# Mutations at the interface of a minibinder and a NUDIX hydrolase

The target is a NUDIX hydrolase from Erysipelothrix.

Target sequence: MLLNELYDTIYPNTGFSTIRKTARAFVKNETDEIALIHIKAEDIFGPRDHYESPGGGIEFGESREDAIKREVSEELGYNCEIESYMGSIINRYNLLEVITVHHYFICNLKEKTSVNLTDAEEIFFEGVEWKSVEEWIEILSKPLEGVNQLVHDRELFMLNQYKMLRDSKE

Starting binder: GIRKRLSIPEHLKEFRKYLRRQGFPERNVDRLVEKMREKLKELGFESPVTVIFEEDAVVVVYGKKAWTFNLR

Structure prediction before any mutation:
């Protein structure tokens, strides 16, 4: 189910040439904290200093579910169990003329493995932080500039969806 | 990822190939390569640089500085 489509209000819309697909997870621990990754880099879009959910591009021949398990193990250093599929959200990235479809899952943390960051990730991954969904919503609600706002808009929408789903199950 | 030591011209040639593989049209490839060239000059990067090409990122390293192209 497509939950939302977010437009890029930062760069002019010159159309799009490419559709990308990602899989992302809100991974929760025993105390209902959610992991987000702190990204810090100098980027073609300008400086990055933001949080994002674990995940990434879906590889050739890989299911969304397999992509989630792989990414969570690589980035967080844990196995996970997929609890549910939340749906998808579209970002438009006008600078690249790319539309990205992000598939979001809720996952439960399982056994520890080993973090296995790529060489590029070693450079821009600052670390993993665990906080309640309420704390994350407060943090991500603060205004940012440039691409940071595009990322936080997506994550904030999906964090609010997560909270609504969690609260509806009481 | 694949770590290579390249001159700036060699990096720009490889970056162009990378963008084509990602499916960008030639107009957008030209624009993004020029943006990369301008930013590397602005940051004071000189040949050779260390470049990391990965599925959804390219990182250019020079001394203590790094510049990224991130598709995440």
């Amino acid at each position: 189910m497509l939950l939302n489509e977010l437009y890029d209000t930062i760069y002019p819309n010159t159309g799009f040439s490419t559709i990308r697909k990602t899989a992302r997870a809100f991974v929760k621990n025993e105390t209902d904290e959610i992991a987000l990754i702190h990204i810090k880099a100098e980027d073609i879009f300008g400086p990055r200093d933001h949080y994002e959910s674990p995940g990434g591009g879906i590889e050739f021949g890989e299911s969304r579910e397999d992509a989630i398990k792989r990414e969570v193990s690589e980035e967080l250093g844990y196995n996970c169990e997929i609890e549910s599929y939340m749906g998808s959200i579209i970002n438009r990235y006008n600078l690249l003329e790319v539309i990205t479809v992000h598939h979001y899952f809720i996952c439960n943390l399982k056994e520890k493995t080993s973090v296995n960051l790529t060489d590029a990730e070693e450079i821009f991954f600052e670390g993993v932080e665990w906080k309640s969904v309420e704390e994350w919503i407060e943090i991500l609600s603060k205004p940012l500039e440039g691409v940071n706002q595009l990322v936080h808009d997506r994550e904030l929408f999906m964090l609010n969806q997560y909270k609504m789903l969690r609260d509806s199950k009481e | 990822g694949i770590r290579k030591r390249l001159s700036i011209p060699e990096h720009l040639k490889e970056f162009r190939k990378y963008l084509r593989r990602q499916g960008f049209p030639e107009r957008n490839v030209d624009r993004l390569v020029e943006k990369m060239r301008e930013k590397l000059k602005e940051l004071g990067f000189e040949s050779p640089v260390t470049v990391i090409f990965e599925e959804d990122a390219v990182v250019v390293v020079y001394g203590k500085k790094a510049w990224t192209f991130n598709l995440r």

All structures are computed, and every effect reflects a model's assessment of the interface rather than a measurement.

## The binder's loops and C-terminal strand

The first mutant combines K35M and E54D. The binder's helical Lys35 rests on target Ile44, while its loop residue Glu54 hydrogen-bonds to target Thr118 near Asp119. Predicted affinity is higher than at the start, and both mutations are kept. Met35 additionally reaches target Leu95, and Asp54 retains the Thr118 bond, now near Glu121. Binder Asp56 also gains a salt bridge to target Arg20. Either the added nonpolar contact or the adjusted loop could be responsible.

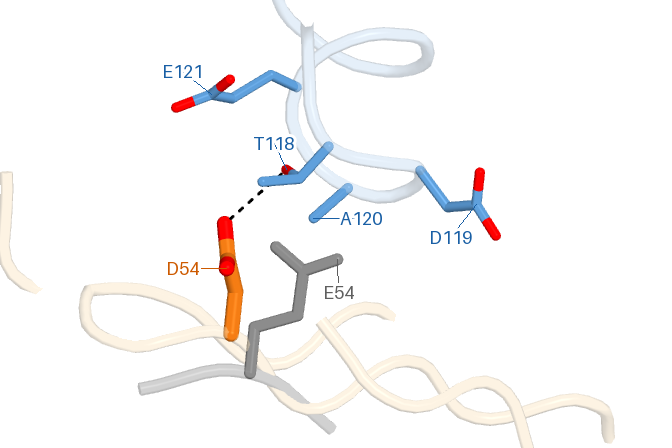
E54D beside target Thr118, Asp119 and Glu121, with the old side chain gray, the new one orange and target residues blue. Throughout, dashed lines are the polar contacts of just the one model drawn; the text follows the consensus of the predictions, so the two can differ.

T68K and L71D alter a threonine that pairs with the backbone of target Glu42 and Ile44, and a leucine against target Arg20. Modelled binding comes out far weaker than for the best design so far. Asp71 forms a salt bridge with Arg20, and Lys68 keeps the pairing but loses threonine's additional hydrogen bonds to Glu42 and Asp43, a loss that may outweigh the new bridge.

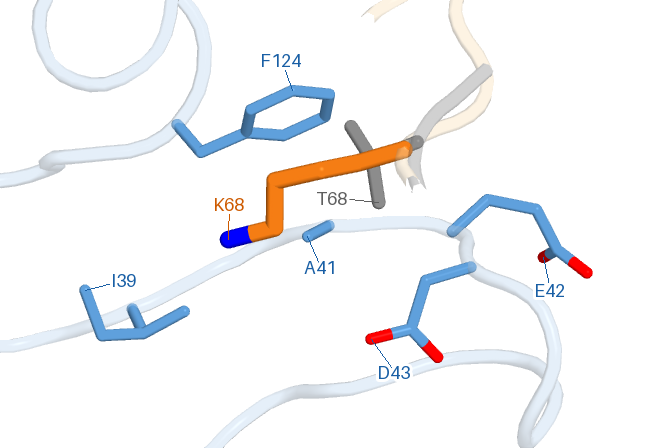
T68K with target Glu42, Asp43 and Phe124.

D54N and L71V change the binder's contacts with target Thr118 and Arg20, respectively. Following these mutations, the target is expected to be bound less well. Asn54 keeps its hydrogen bond, but binder Val71 and Arg72 lose backbone bonds to target Arg20 and Arg48, which might loosen the tail.

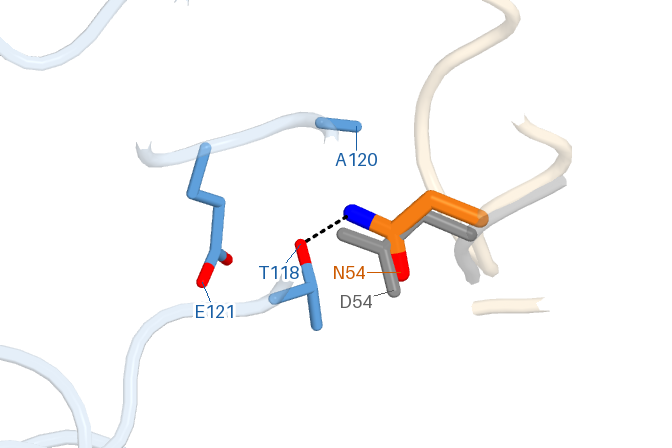
D54N with target Thr118, Ala120 and Glu121.

A66I replaces an alanine at the margin of the interface, and R72Q an arginine that forms salt bridges with target Glu52, Glu75 and Glu121. With both applied, predicted binding is greatly reduced. No reliable pose emerges, although removing a positive charge from this acidic pocket is a plausible cause.

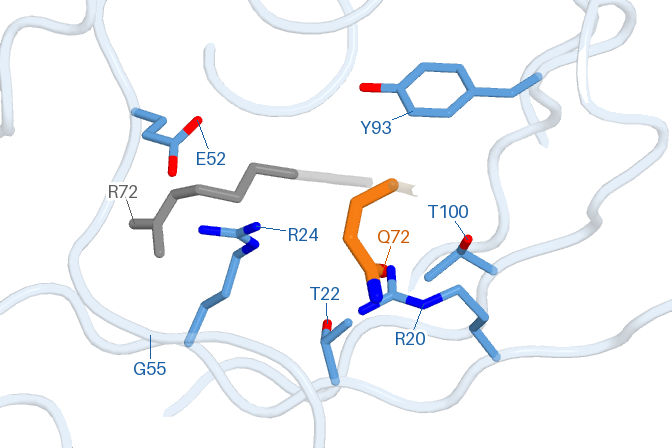
R72Q laid onto the earlier design's pose, near target Arg24, Glu52 and Gly55.

L32F enlarges a helix residue that grazes target Leu95 and Leu96, while I52R replaces a strand residue lying on target Asp119 and Ala120. The computed consequence is roughly preserved binding, and neither is retained. Phe32 meets Leu96 and Arg52 bonds to the Asp119 backbone, but hydrogen bonds lost at binder Asn28 and Thr68 may cancel these gains.

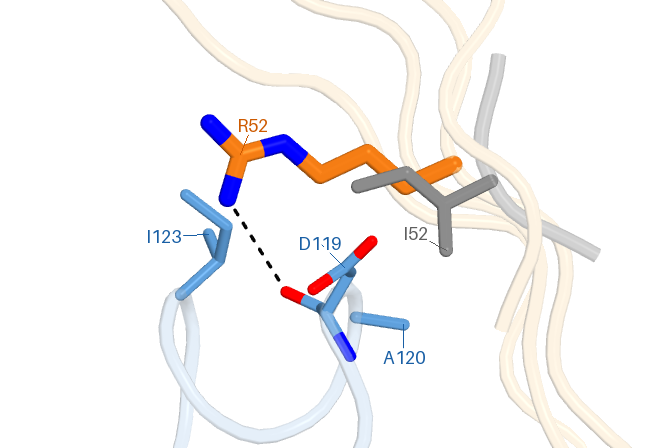
I52R with target Asp119, Ala120 and Ile123.

F24L shrinks a residue touching target Leu96 and Val98, and T68V removes the hydroxyl beside target Glu42 and Asp43. The mutant's predicted affinity is far lower, and the binder cannot be placed with confidence. As with T68K, loss of the hydroxyl is a suspect, though neither mutant isolates it.

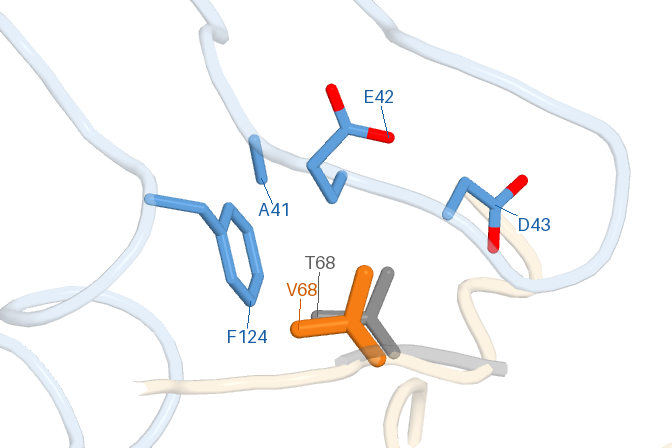
T68V with target Ala41, Glu42 and Asp43.

F24W enlarges the same phenylalanine, while D56L removes the acid paired with target Arg20. Binding comes out much weaker in the model, again without a dependable pose. Crowding by tryptophan and loss of the salt bridge are both possible explanations.

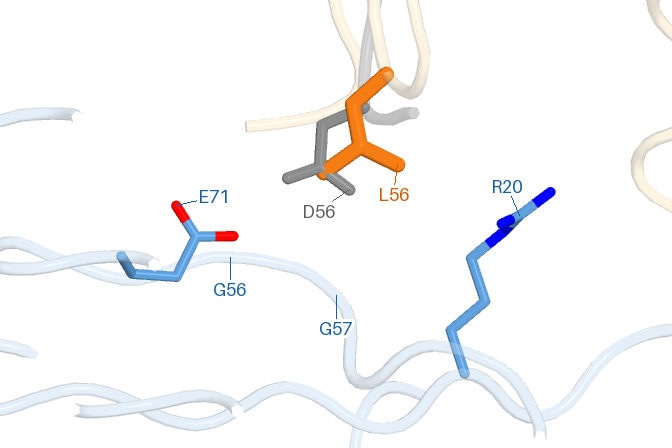
D56L with target Arg20, Gly57 and Glu71.

D54Y alone replaces the aspartate bonded to target Thr118. The target is then predicted to be bound less well. Tyr54 reaches target Phe124 but gives up Thr118, and binder Ile52 leaves target Asp119 and Ala120, suggesting that the ring displaces nearby contacts.

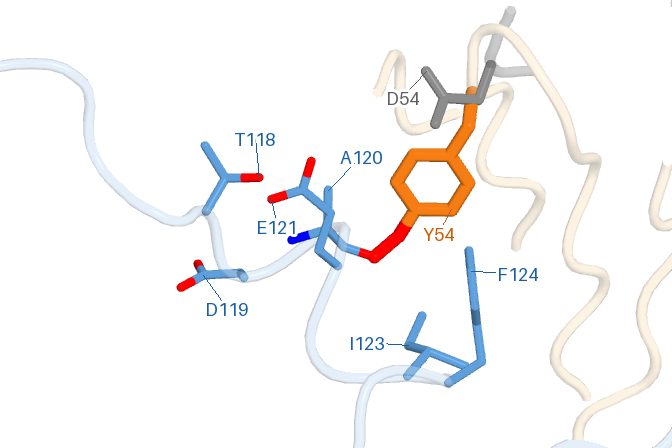
D54Y with target Thr118, Ala120 and Phe124.

## The hydrophobic patch and the acidic pocket

I52L reshapes the side chain on target Asp119 and Ala120, and F69H puts a polar ring where phenylalanine touches target Ile44 and Leu96. With both applied, binding is expected to be reduced. The binder adopts a different pose, with Leu52 against target Ile19 and Val101 and His69 lacking a stable partner. Histidine may suit the hydrophobic patch poorly.

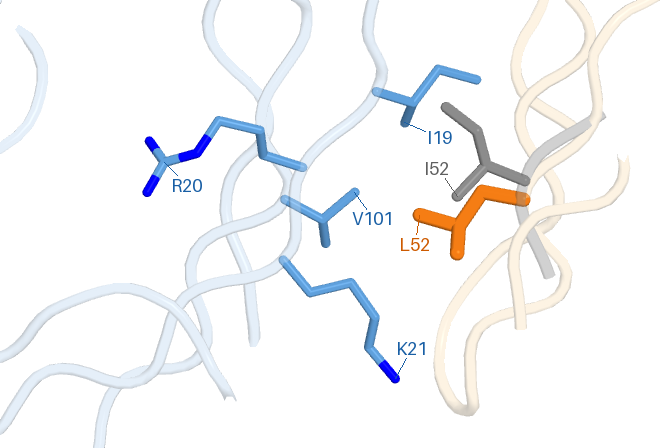
I52L near target Ile19 and Val101, with the old binder laid onto the new pose.

R3K alters the salt-bridge partner of target Asp119, while F69L makes the residue on target Ile44 and Leu96 aliphatic. The predicted consequence is essentially unchanged binding, and the pair is set aside. Lys3 hardly reaches Asp119 and Leu69 touches only Ile44, so neither the bridge nor the ring appears essential.

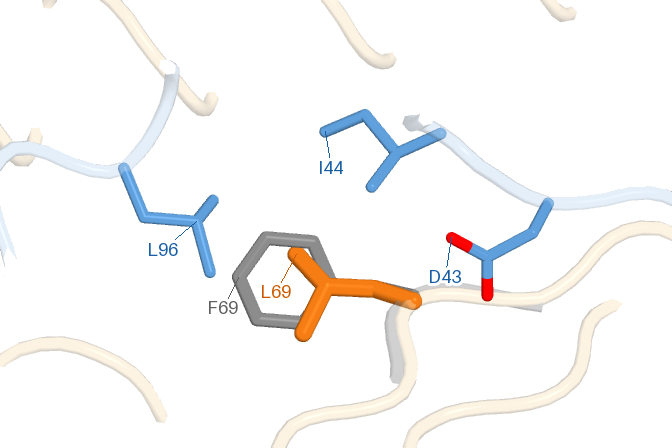
F69L with target Asp43, Ile44 and Leu96.

R72K keeps a positive charge on the residue that engages target Glu52, Glu75 and Glu121. Modelled affinity is lower than that of the best design so far. Lys72 makes none of those salt bridges, and binder Asn70 loses its hold on target Arg48. In this setting, arginine's broad guanidinium group seems better able to span the acids.

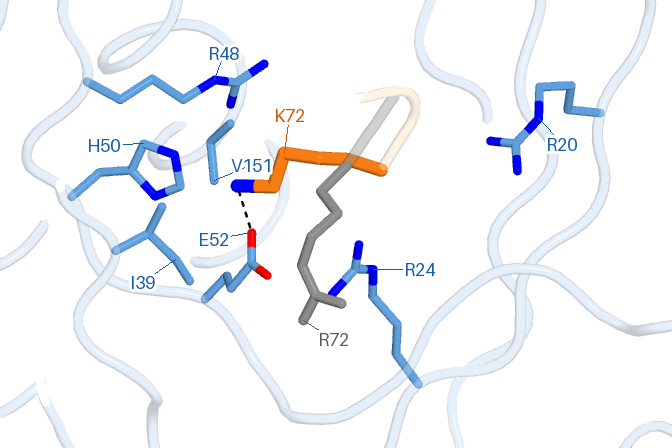
R72K with target Arg24, Arg48 and Glu52.

N28V removes an amide bonded to the backbone of target Leu96, and D56E lengthens the acid facing target Arg20. Computed binding comes out about equal, so the pair is not adopted. Val28 lies against target Glu97, perhaps offsetting the lost bond, while Glu56 preserves the salt bridge.

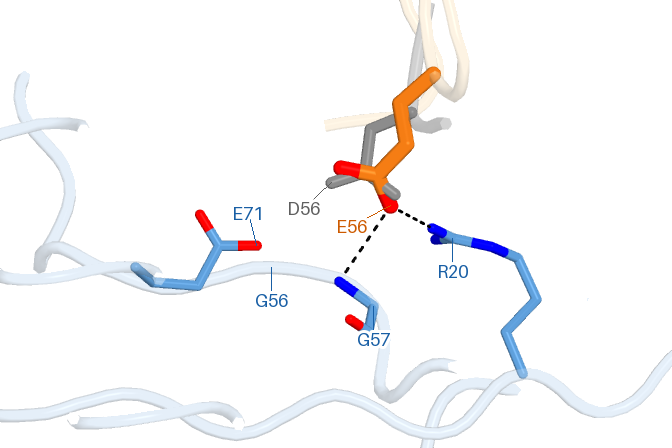
D56E with target Arg20, Gly57 and Glu71.

N28H places a ring at the same helix position beside target Leu96. Following this mutation, the target is predicted to be held less tightly. His28 keeps the backbone bond and adds one to target Ser17, but binder Gly23 and Thr68 lose bonds to target Thr18 and Asp43. Accommodating the ring may shift the binder.

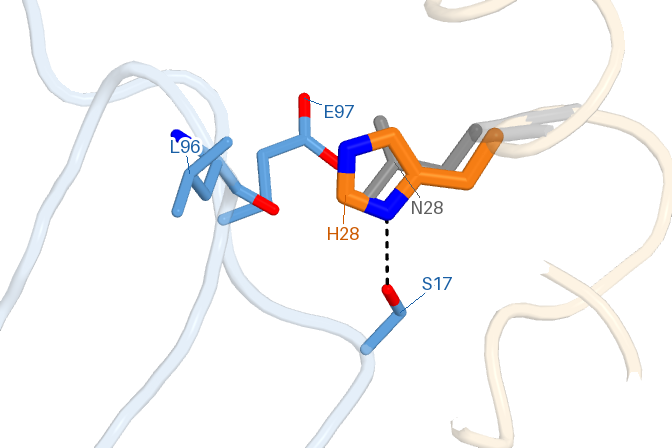
N28H with target Ser17, Leu96 and Glu97.

## The target's Glu42 to Phe45 segment and its surroundings

W67L trims a tryptophan lying across target Glu42, Asp43 and Ile44. With it applied, modelled binding is enhanced, and this mutant becomes the best design so far. Leu67 keeps those partners, while binder Leu32 and Met35 now meet target Phe45, and Met36 replaces Met35 on Ile44. The smaller side chain probably lets the helix settle against this segment.

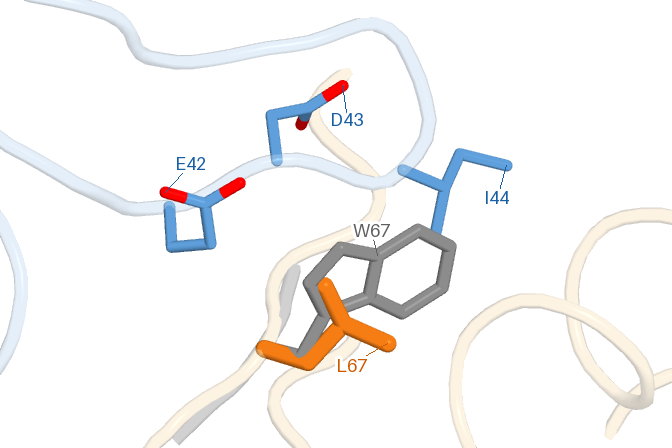
W67L with target Glu42, Asp43 and Ile44.

L67Y returns a ring to that site, and V59M lengthens a residue touching target Ala120, Ile123 and Phe124. The predicted consequence is greatly weakened binding. Met59 keeps its partners, but Tyr67 loses Glu42 and the newly gained helix contacts disappear. This fits a penalty for bulk at position 67, although methionine may contribute.

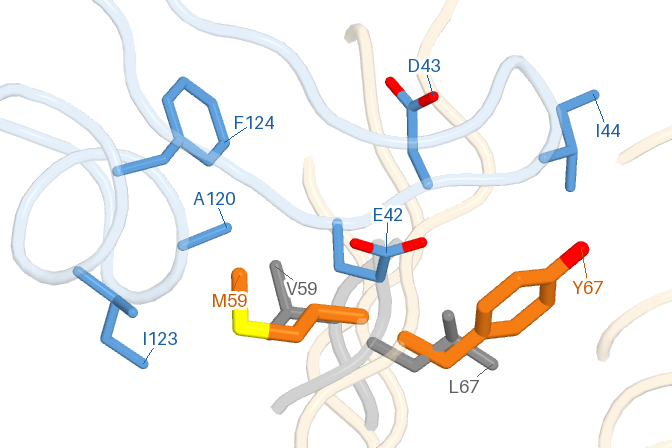
L67Y and V59M with target Glu42, Ile44, Ile123 and Phe124.

D54L and R72K change the residues bonded to target Thr118 and the acidic pocket. Predicted affinity is about the same, and neither is kept. Leu54 rests on target Ala120 and Phe124, Lys72 now bridges to target Glu52 and Glu75, and binder Lys39 pairs with target Glu42. The cost of lysine at position 72 thus appears to depend on the surrounding sequence.

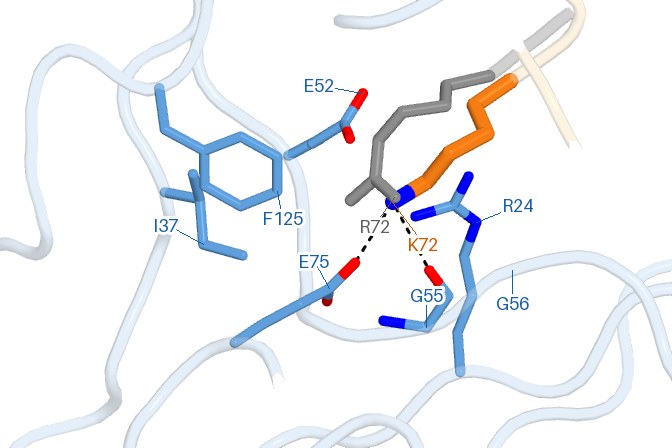
R72K with target Glu52, Gly55 and Glu75.

N70S shortens a residue that leans on target Arg48 and bonds through its backbone to Asp43 and Arg48. Binding comes out about level in the model, and asparagine stays. Ser70 keeps only the Asp43 bond and binder Thr68 loses its side-chain bonds, but a backbone bond from binder Arg72 to Arg48 may compensate.

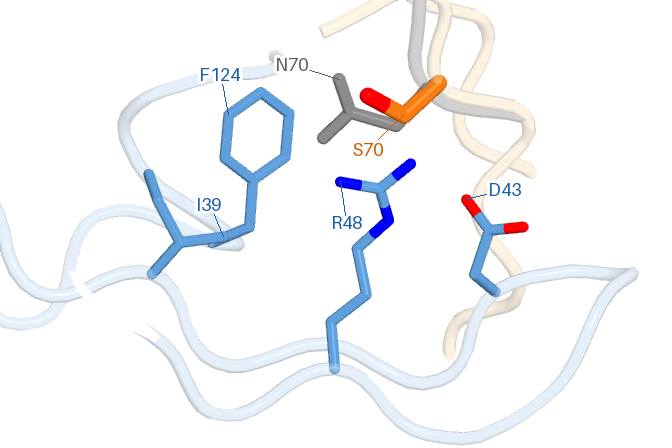
N70S with target Asp43 and Arg48.

N28V and F69A replace an asparagine bonded to target Ser17 and Leu96 and a ring touching target Ile44, Phe45 and Leu96. Following these mutations, the target is expected to be bound better, and both are kept. Val28 covers target Leu96 and Glu97, Ala69 touches only Ile44, and binder Arg31 gains a bond to target Thr14. Since N28V made little difference alongside D56E, reduced bulk at position 69 may matter, but no mutant isolates it.

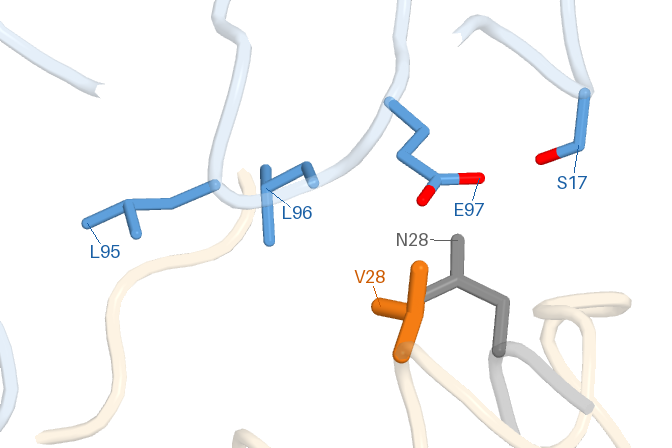
N28V with target Ser17, Leu96 and Glu97.

## The interface as a whole

The best design overall carries N28V, K35M, E54D, W67L and F69A. It is predicted to bind far better than the start, with a confidently modelled interface.

Final binder: GIRKRLSIPEHLKEFRKYLRRQGFPERVVDRLVEMMREKLKELGFESPVTVIFDEDAVVVVYGKKALTANLR

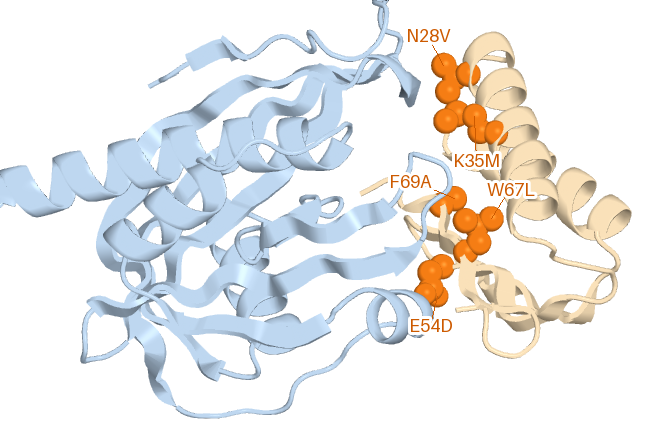
The final complex, with the target pale blue, the binder pale orange and side chains that differ from the start as orange spheres.

The predictions favor a binder strand paired with target Glu42 and Ile44, with Thr68 supplying a hydroxyl between modest nonpolar residues, Leu67 and Ala69. On the binder's helix, they favor hydrophobic side chains at positions 28, 32, 35 and 36, covering target Ile44, Phe45 and Leu96. The preferred polar anchors are binder Arg72 among target Glu52, Glu75 and Glu121, an acid at position 56 facing target Arg20, and Asp54 beside target Thr118, although Leu54 with Lys72 is tolerated.

Single mutations argue against bulky rings at binder positions 28, 54 and 67. Paired mutations suggest, less certainly, avoiding replacement of Phe24, Thr68 or Leu71, histidine at position 69, and loss of charge at 56 or 72. An added contact does not ensure better predicted binding when it comes at the expense of existing ones.